The target was a FeoA family protein from Bacillales.

Target sequence: MKLTENFVGKQVRITDVSSVSDLVKRRLVDFGIMEGTVIKLKKTLPFGGPFTIESEGQWIAIRRREALNIQVEAVV

Starting minibinder sequence: SEYEEDVYQILKIDLKGKTYRYFIEASEDGNNFILSIIDENGNAYILVFPKDKLKYIDEKFIRKIIAVIEYLGLDKDFEIPASEAEELLEEQ

A model of the two together, with the target as the first chain:
Amino acid sequence: MKLTENFVGKQVRITDVSSVSDLVKRRLVDFGIMEGTVIKLKKTLPFGGPFTIESEGQWIAIRRREALNIQVEAVV
Amino acid sequence: SEYEEDVYQILKIDLKGKTYRYFIEASEDGNNFILSIIDENGNAYILVFPKDKLKYIDEKFIRKIIAVIEYLGLDKDFEIPASEAEELLEEQ
């Protein structure tokens, strides 16, 4: 399922980032975020604003157009 | 520039025992910058500035805006358009 299809506060595991741009993929890796990483959804900014997540206490904003291309799965 | 990227680190400011988070991004048309401030309850306060005002958006200004949010008791998502945001800059 898409990252953007989850509720605020939910923890999910990233399963596929092959469809995000190479620059976004590199920036995510710089923040320690890649396939297999568990993240928590924090806030979707209003008025078409970016999607925000937390990983290891670090908060990161991702523009919606790129966030739509990130696949995740529920953490059991 | 760094504000035109699609992934941003969200920065933290502690003020009077409360934690606020913020980031700055360029508008899609490139004419404005957007400052987003997020409080501990998840409320977002969105301020829009012309791009030539970016040099005035520093931590001191962000702390001033947070103080205004606190004084007014704002507790919901809120957007300030560019004309009103410019007035806040001029009050420095």

All structures and binding outcomes described here were predicted by computer, and none was measured experimentally.

## Trial 1: D77P

The binder mutation D77P greatly reduced predicted binding relative to the starting design. Asp77, in a binder loop, had formed a salt bridge with target Lys43 and rested against target Pro46. Proline removed the charge and restricted the backbone, and either effect could have contributed. The variant could not be placed reliably on the target and was discarded.

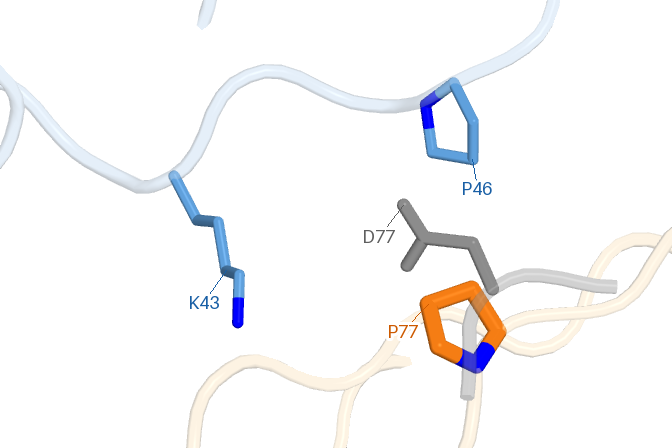
D77P beside target Lys43 and Pro46, with the old side chain in gray, the new one in orange and target residues in blue. Only one of the repeated predictions is pictured each time, with dashes for its possible hydrogen bonds; a bond that most other predictions lack is treated as absent in the text.

## Trial 2: D77Y

With D77Y, the binder also fell far short of the starting design in silico, and its binding position was uncertain. Tyrosine does not constrain the backbone as proline does, but it too lacks a negative charge. Together, the two results suggested that pairing with target Lys43 mattered, so Asp77 remained.

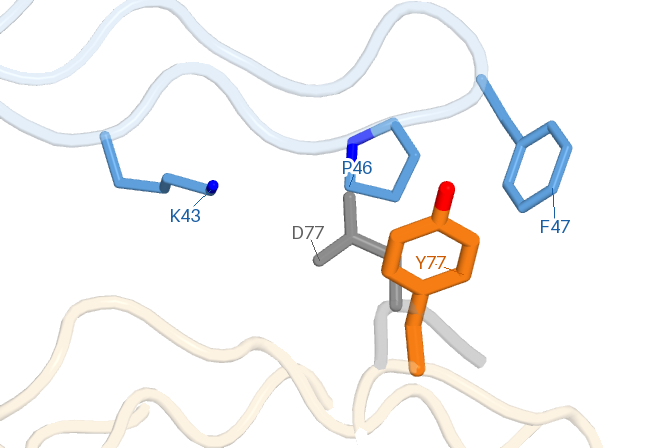
D77Y with target Lys43, Pro46 and Phe47.

## Trial 3: F23H

F23H caused the modelled interface to deteriorate severely. Phe23, on the binder's third strand, had lain against target Leu45, Pro50 and Ala61. The smaller, more polar histidine was probably a poor match for this nonpolar patch, although no dependable arrangement of the complex emerged to confirm this. The starting design was kept.

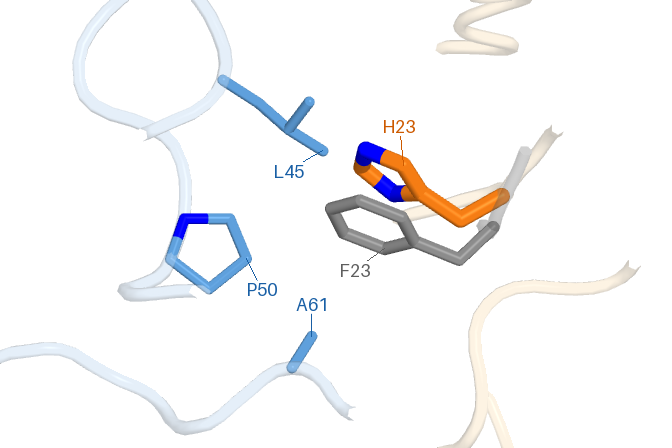
F23H near target Leu45, Pro50 and Ala61.

## Trial 4: I10V

I10V improved predicted binding. The binder's loop residue Ile10 had contacted target Thr52, Trp59, Ile60 and Ala61, and its backbone was hydrogen-bonded to that of Trp59. Valine, one carbon smaller, preserved everything except the Thr52 contact, while binder Ile38 gained a contact with target Lys43. A more compact hydrophobic group may have let the surfaces settle together. This variant became the best design so far.

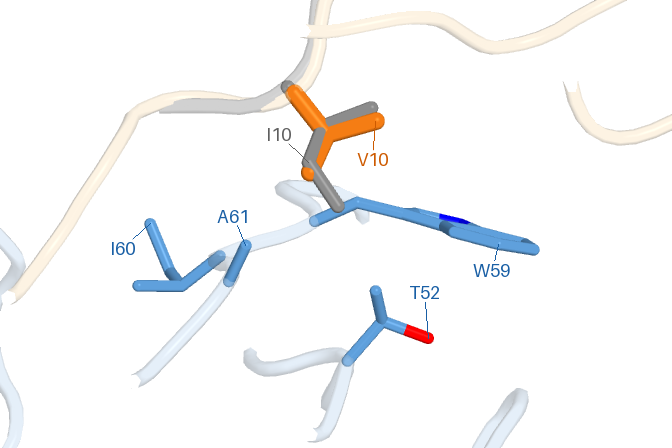
I10V among target Thr52, Trp59, Ile60 and Ala61.

## Trial 5: Y8V

Adding Y8V gave a design that outperformed the I10V variant in silico. On the binder's first strand, Tyr8 had leaned on target Ala61 and Arg63 and formed a hydrogen bond to Arg63. Valine gave up these interactions but kept the backbone hydrogen bond with Ala61, and the neighbouring binder Val7 made additional contact with target Ile60 and Ile62. Valine favors strand conformations, so better seating of this strand may have outweighed the lost contacts. Y8V was carried forward with I10V.

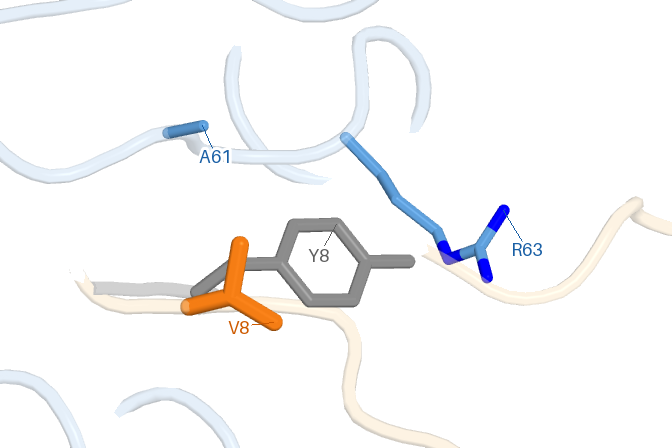
Y8V alongside target Ala61 and Arg63.

## Trial 6: S27W and I38M

Together, S27W and I38M sharply reduced predicted binding against the best design so far. The binder's loop residue Ser27 had only grazed target Arg63, whereas Ile38, on its fourth strand, had met target Lys43 and Leu45. Tryptophan might have crowded the loop, or the flexible methionine might have fitted less well than isoleucine. The model found no convincing placement, and neither mutation could be singled out. Both were dropped.

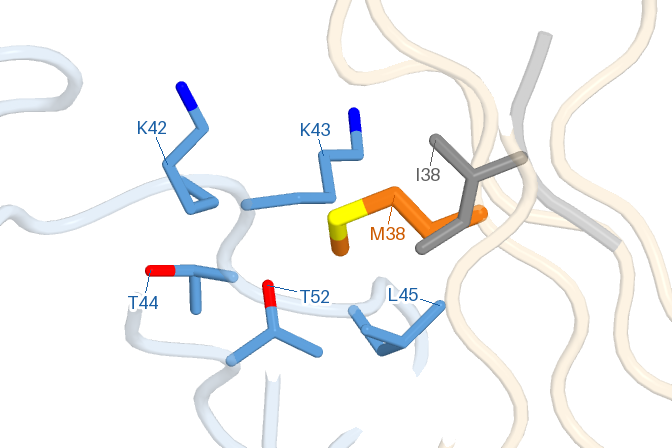
I38M, with the variant laid onto the earlier design's pose, near target Lys43, Leu45 and Thr52.

## Trial 7: E25D and E79I

The combination of E25D and E79I underperformed the best design so far by a wide margin in silico. Glu25, on the binder's third strand, had touched target Pro50 and formed a salt bridge with target Arg63, but the shorter aspartate scarcely reached either. On the sixth strand, Ile79 maintained the contact that Glu79 had made with target Phe47. Binder Ala44 also lost contact with target Pro46. Insufficient reach at position 25 was a plausible cause, but the effects could not be separated, and neither mutation was kept.

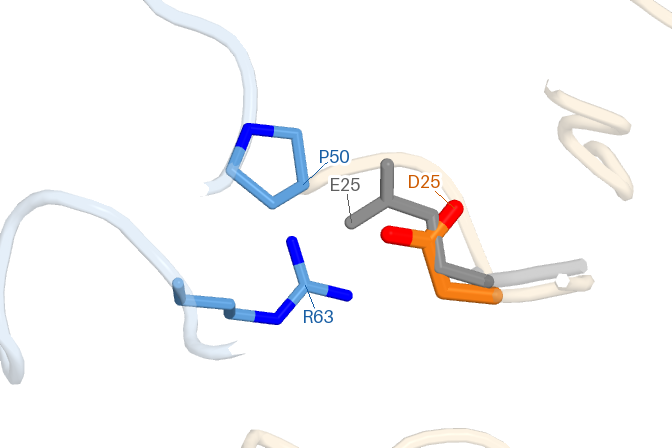
E25D with target Pro50 and Arg63.

## Trial 8: E5Y

Predicted binding was reduced by E5Y. Glu5, in a loop near the binder's N-terminus, had both lain along target Arg27 and formed a salt bridge with it. Tyrosine stayed in contact but offered no complementary charge. A new hydrogen bond from the backbone of binder Val7 to Arg27 apparently did not compensate, and Glu5 was retained.

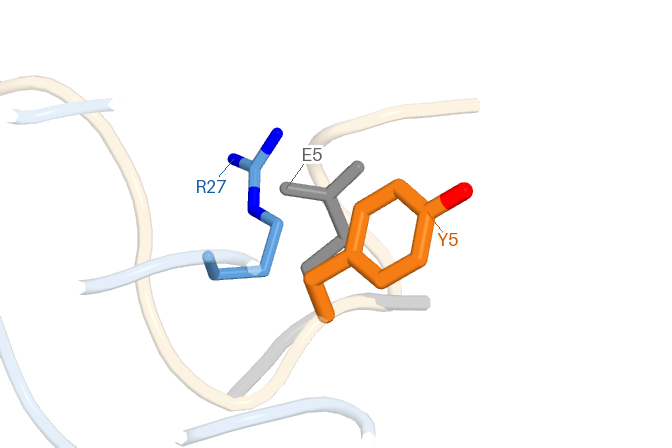
E5Y next to target Arg27.

## Trial 9: F23H

F23H, now introduced into the design carrying Val8 and Val10, again made the modelled interface deteriorate markedly. Here binder Phe23 had contacted target Leu45, Pro50, Thr52 and Ala61. Histidine reached only Pro50 and Ala61, and the salt bridge between binder Glu25 and target Arg63 disappeared. Both trials of this mutation were consistent with the patch needing a large, nonpolar ring, and phenylalanine stayed.

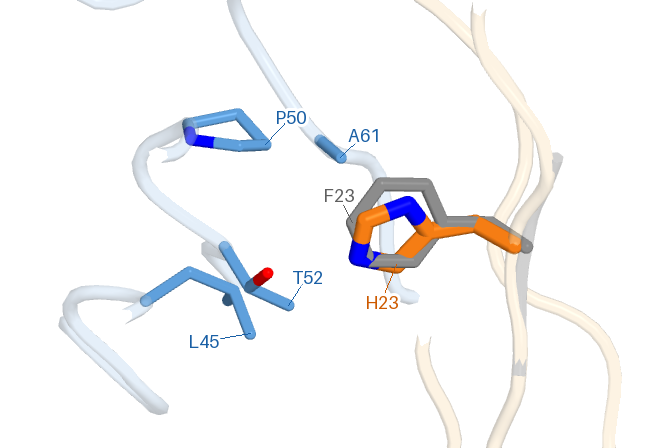
F23H amid target Leu45, Pro50, Thr52 and Ala61.

## Trial 10: A26M

A26M left predicted binding essentially unchanged. Ala26, on the binder's third strand, had formed a hydrogen bond to target Arg63 through its backbone. Methionine made the same bond and added no contact, which suggested that the side chain contributed little here. The mutation was not adopted.

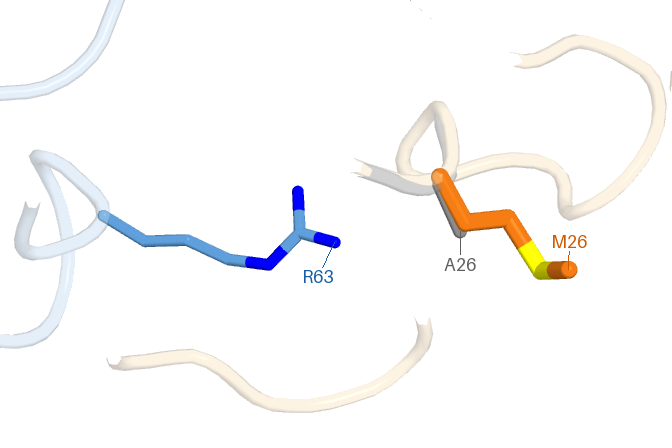
A26M close to target Arg63.

## Trial 11: E5G

The E5G variant underperformed the best design so far in silico. Removing the binder's glutamate side chain abolished both the salt bridge and the close contact with target Arg27, leaving only a marginal approach to target Arg63. Since tyrosine had preserved contact with Arg27 and still reduced predicted binding, the missing charge was the simplest explanation for both results. Glu5 stayed in place.

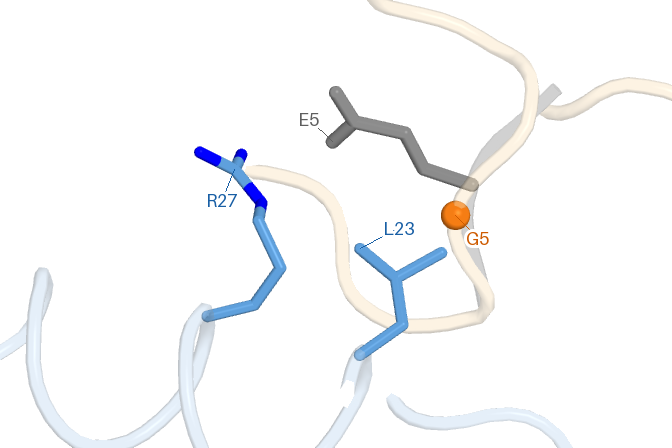
E5G with target Leu23 and Arg27.

## Trial 12: Q9R

With Q9R, predicted binding remained about the same. Like the original glutamine on the binder's first strand, arginine rested against target Phe31, and it added a hydrogen bond to target Gln58. However, binder Val7 lost its contact with target Leu28. The gain and loss may have cancelled, and Gln9 was kept.

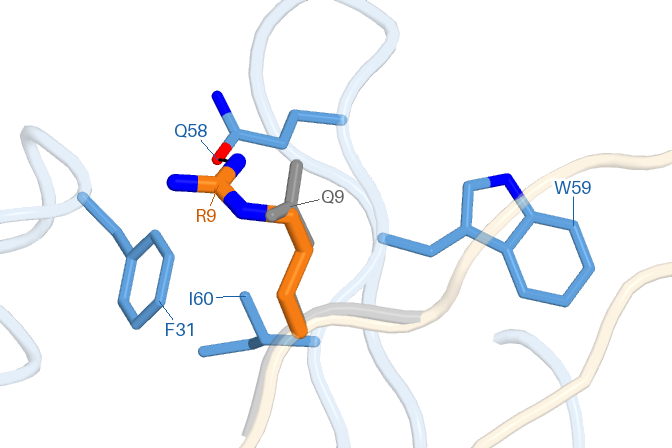
Q9R near target Phe31, Gln58, Trp59 and Ile60.

## Trial 13: I46F

The modelled interface deteriorated with I46F. On the binder's fifth strand, both the old isoleucine and the new phenylalanine contacted target Phe47. Two other contacts were lost, however: binder Ala44 with target Pro46, and binder Glu79 with Phe47. The bulkier ring may have held this target loop away from the rest of the binder. The mutation was rejected.

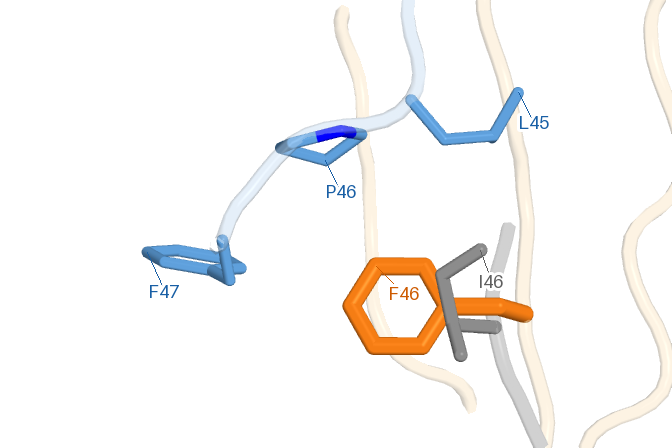
I46F beside target Leu45, Pro46 and Phe47.

## Trial 14: V10K and S27Q

Introducing V10K with S27Q lowered predicted binding drastically. Binder Val10 had sat against target Trp59, Ile60 and Ala61, a hydrophobic setting that would be expected to disfavor a long, charged lysine. Glutamine, meanwhile, replaced binder Ser27, which had made only slight contact with target Arg63. The complex could not be modelled with confidence, and either mutation might have been responsible. Neither was carried forward.

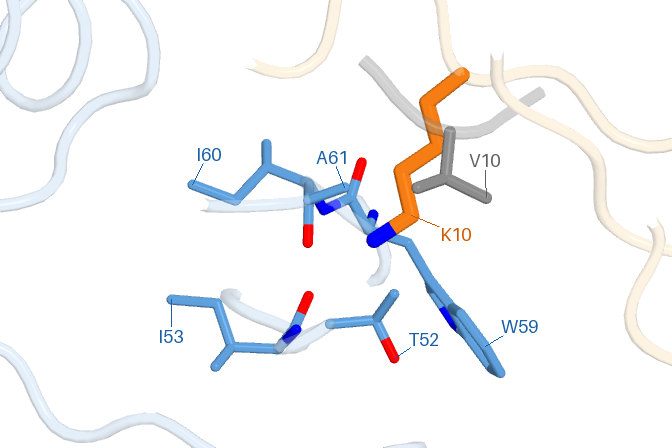
V10K, with the variant superimposed on the earlier design's pose, near target Thr52, Trp59, Ile60 and Ala61.

## Trial 15: E4T and E25M

E4T and E25M together improved predicted binding. The binder's loop residue Glu4 had made no consistent target contact, and threonine only brushed target Arg63. At binder position 25, methionine gave up the salt bridge with Arg63 but lay against both that residue and target Pro50. Its long, nonpolar side chain may have suited the proline ring and the hydrocarbon portion of the arginine. Although credit could not be assigned to either mutation alone, this salt bridge was evidently dispensable in the pair. The variant became the best design so far.

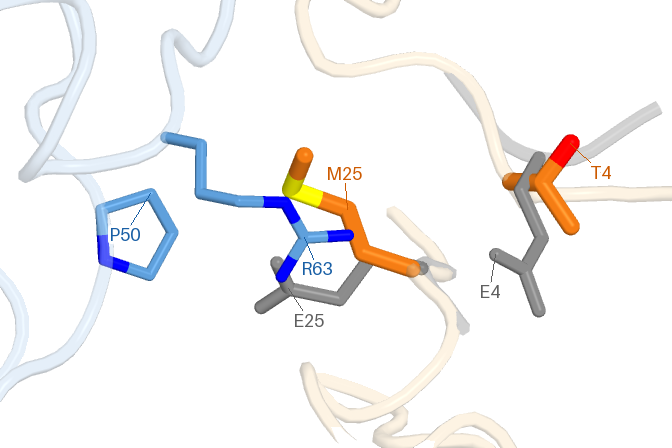
E25M, in the variant also carrying E4T, with target Pro50 and Arg63.

## Trial 16: S27A and E28D

S27A combined with E28D underperformed the new best design substantially in silico. In this binder loop, Ser27 had been at the fringe of target Arg63, while Glu28 had lain against Arg63 and formed salt bridges with it and target Arg65. The mutations removed a hydroxyl group and shortened an acidic side chain. No reliable complex was obtained to show which mattered, and the pair was discarded.

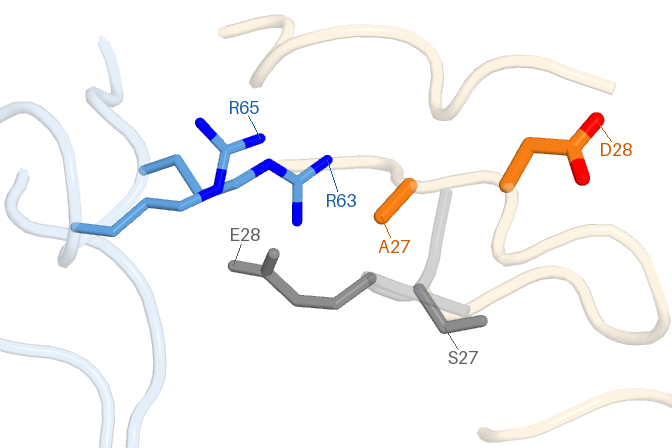
E28D, with the S27A and E28D variant laid onto the earlier design's pose, near target Arg63 and Arg65.

## Trial 17: I65V

I65V made no appreciable difference to predicted binding. The position lay in the binder's second helix, where neither isoleucine nor valine maintained contact with the target. This conservative mutation away from the interface was not retained.

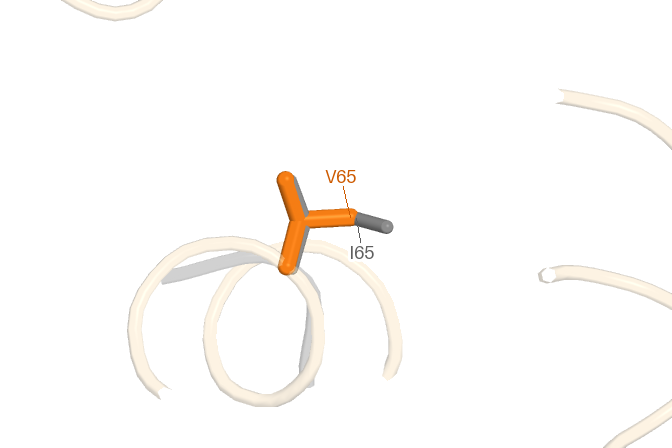
I65V, with no target residue close enough to be drawn.

## Trial 18: E28D and F78L

When E28D was paired with F78L, predicted binding was effectively unchanged. Binder Asp28 lay less closely against target Arg63 than glutamate had, but preserved the salt bridges with Arg63 and Arg65. On the binder's sixth strand, leucine was as peripheral to target Phe47 as phenylalanine had been. The preserved charge pairing may explain the neutral result, and neither mutation was adopted.

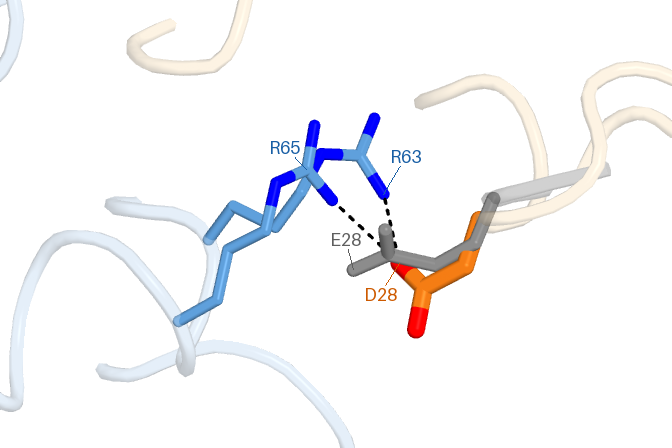
E28D, in the variant also carrying F78L, with target Arg63 and Arg65.

## Trial 19: E28D

On its own, E28D performed on a par with the best design so far in silico, and Glu28 was kept. The binder's aspartate retained the salt bridge with target Arg63, though not the one with Arg65. This tolerance implicated S27A, alone or in combination with Asp28, in the large loss of trial 16. The slight target contact of binder Ser27 did not explain such sensitivity, but the serine may have helped to shape its loop.

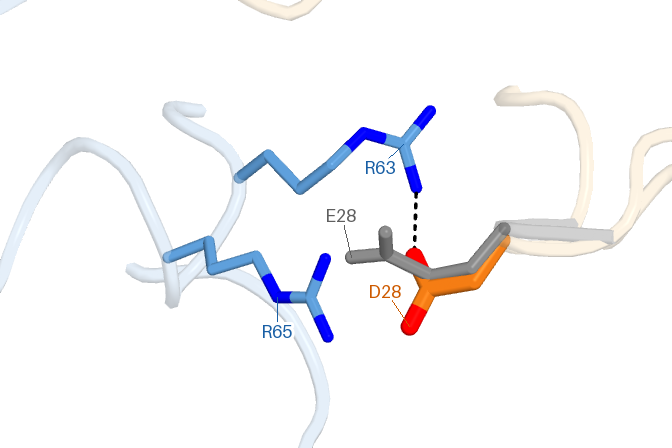
E28D alone, beside target Arg63 and Arg65.

## The resulting design

The best design overall came from trial 15 and carried E4T, Y8V, I10V and E25M. It had a confidently modelled interface and far outperformed the starting design in silico.

Final sequence: SEYTEDVVQVLKIDLKGKTYRYFIMASEDGNNFILSIIDENGNAYILVFPKDKLKYIDEKFIRKIIAVIEYLGLDKDFEIPASEAEELLEEQ

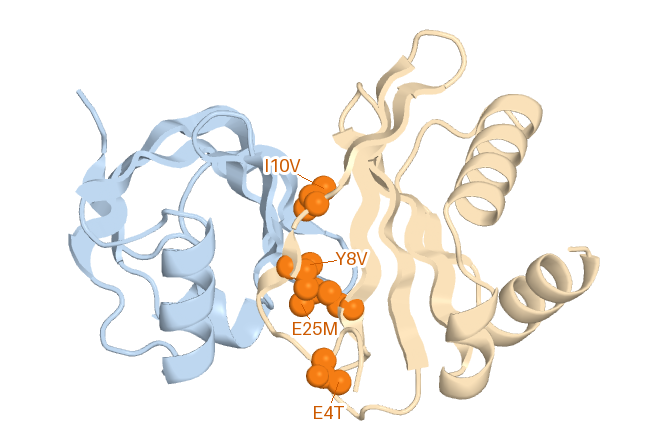
The final complex, with the target in pale blue, the binder in pale orange and side chains that differ from the start as orange spheres.

The predictions favored a binder whose backbone paired with the target at Trp59, Ala61 and Arg63, with compact valines at binder positions 8 and 10. Binder Val7, which was never mutated, lay among target Val24, Arg27, Leu28, Phe31 and Ile62. The patch around target Leu45, Pro50 and Ala61 favored phenylalanine over histidine at binder position 23. At position 25, the results were consistent with a preference for a side chain long enough to reach target Pro50 and Arg63, charged or not, although both mutations there were tested in pairs.

Around this nonpolar centre, the predictions favored acidic binder residues facing the target's basic ones: Glu5 with Arg27, and Asp77 with Lys43. Binder Asp6, also untested, and Glu28 paired with target Arg63 and Arg65, and either acid served at position 28. Predicted binding suffered when the charge at binder position 5 or 77 was removed, or when position 46 was enlarged to phenylalanine. Paired mutations also counselled against lysine at position 10 and against replacing Ser27, since every variant that lacked this serine showed a large loss in silico.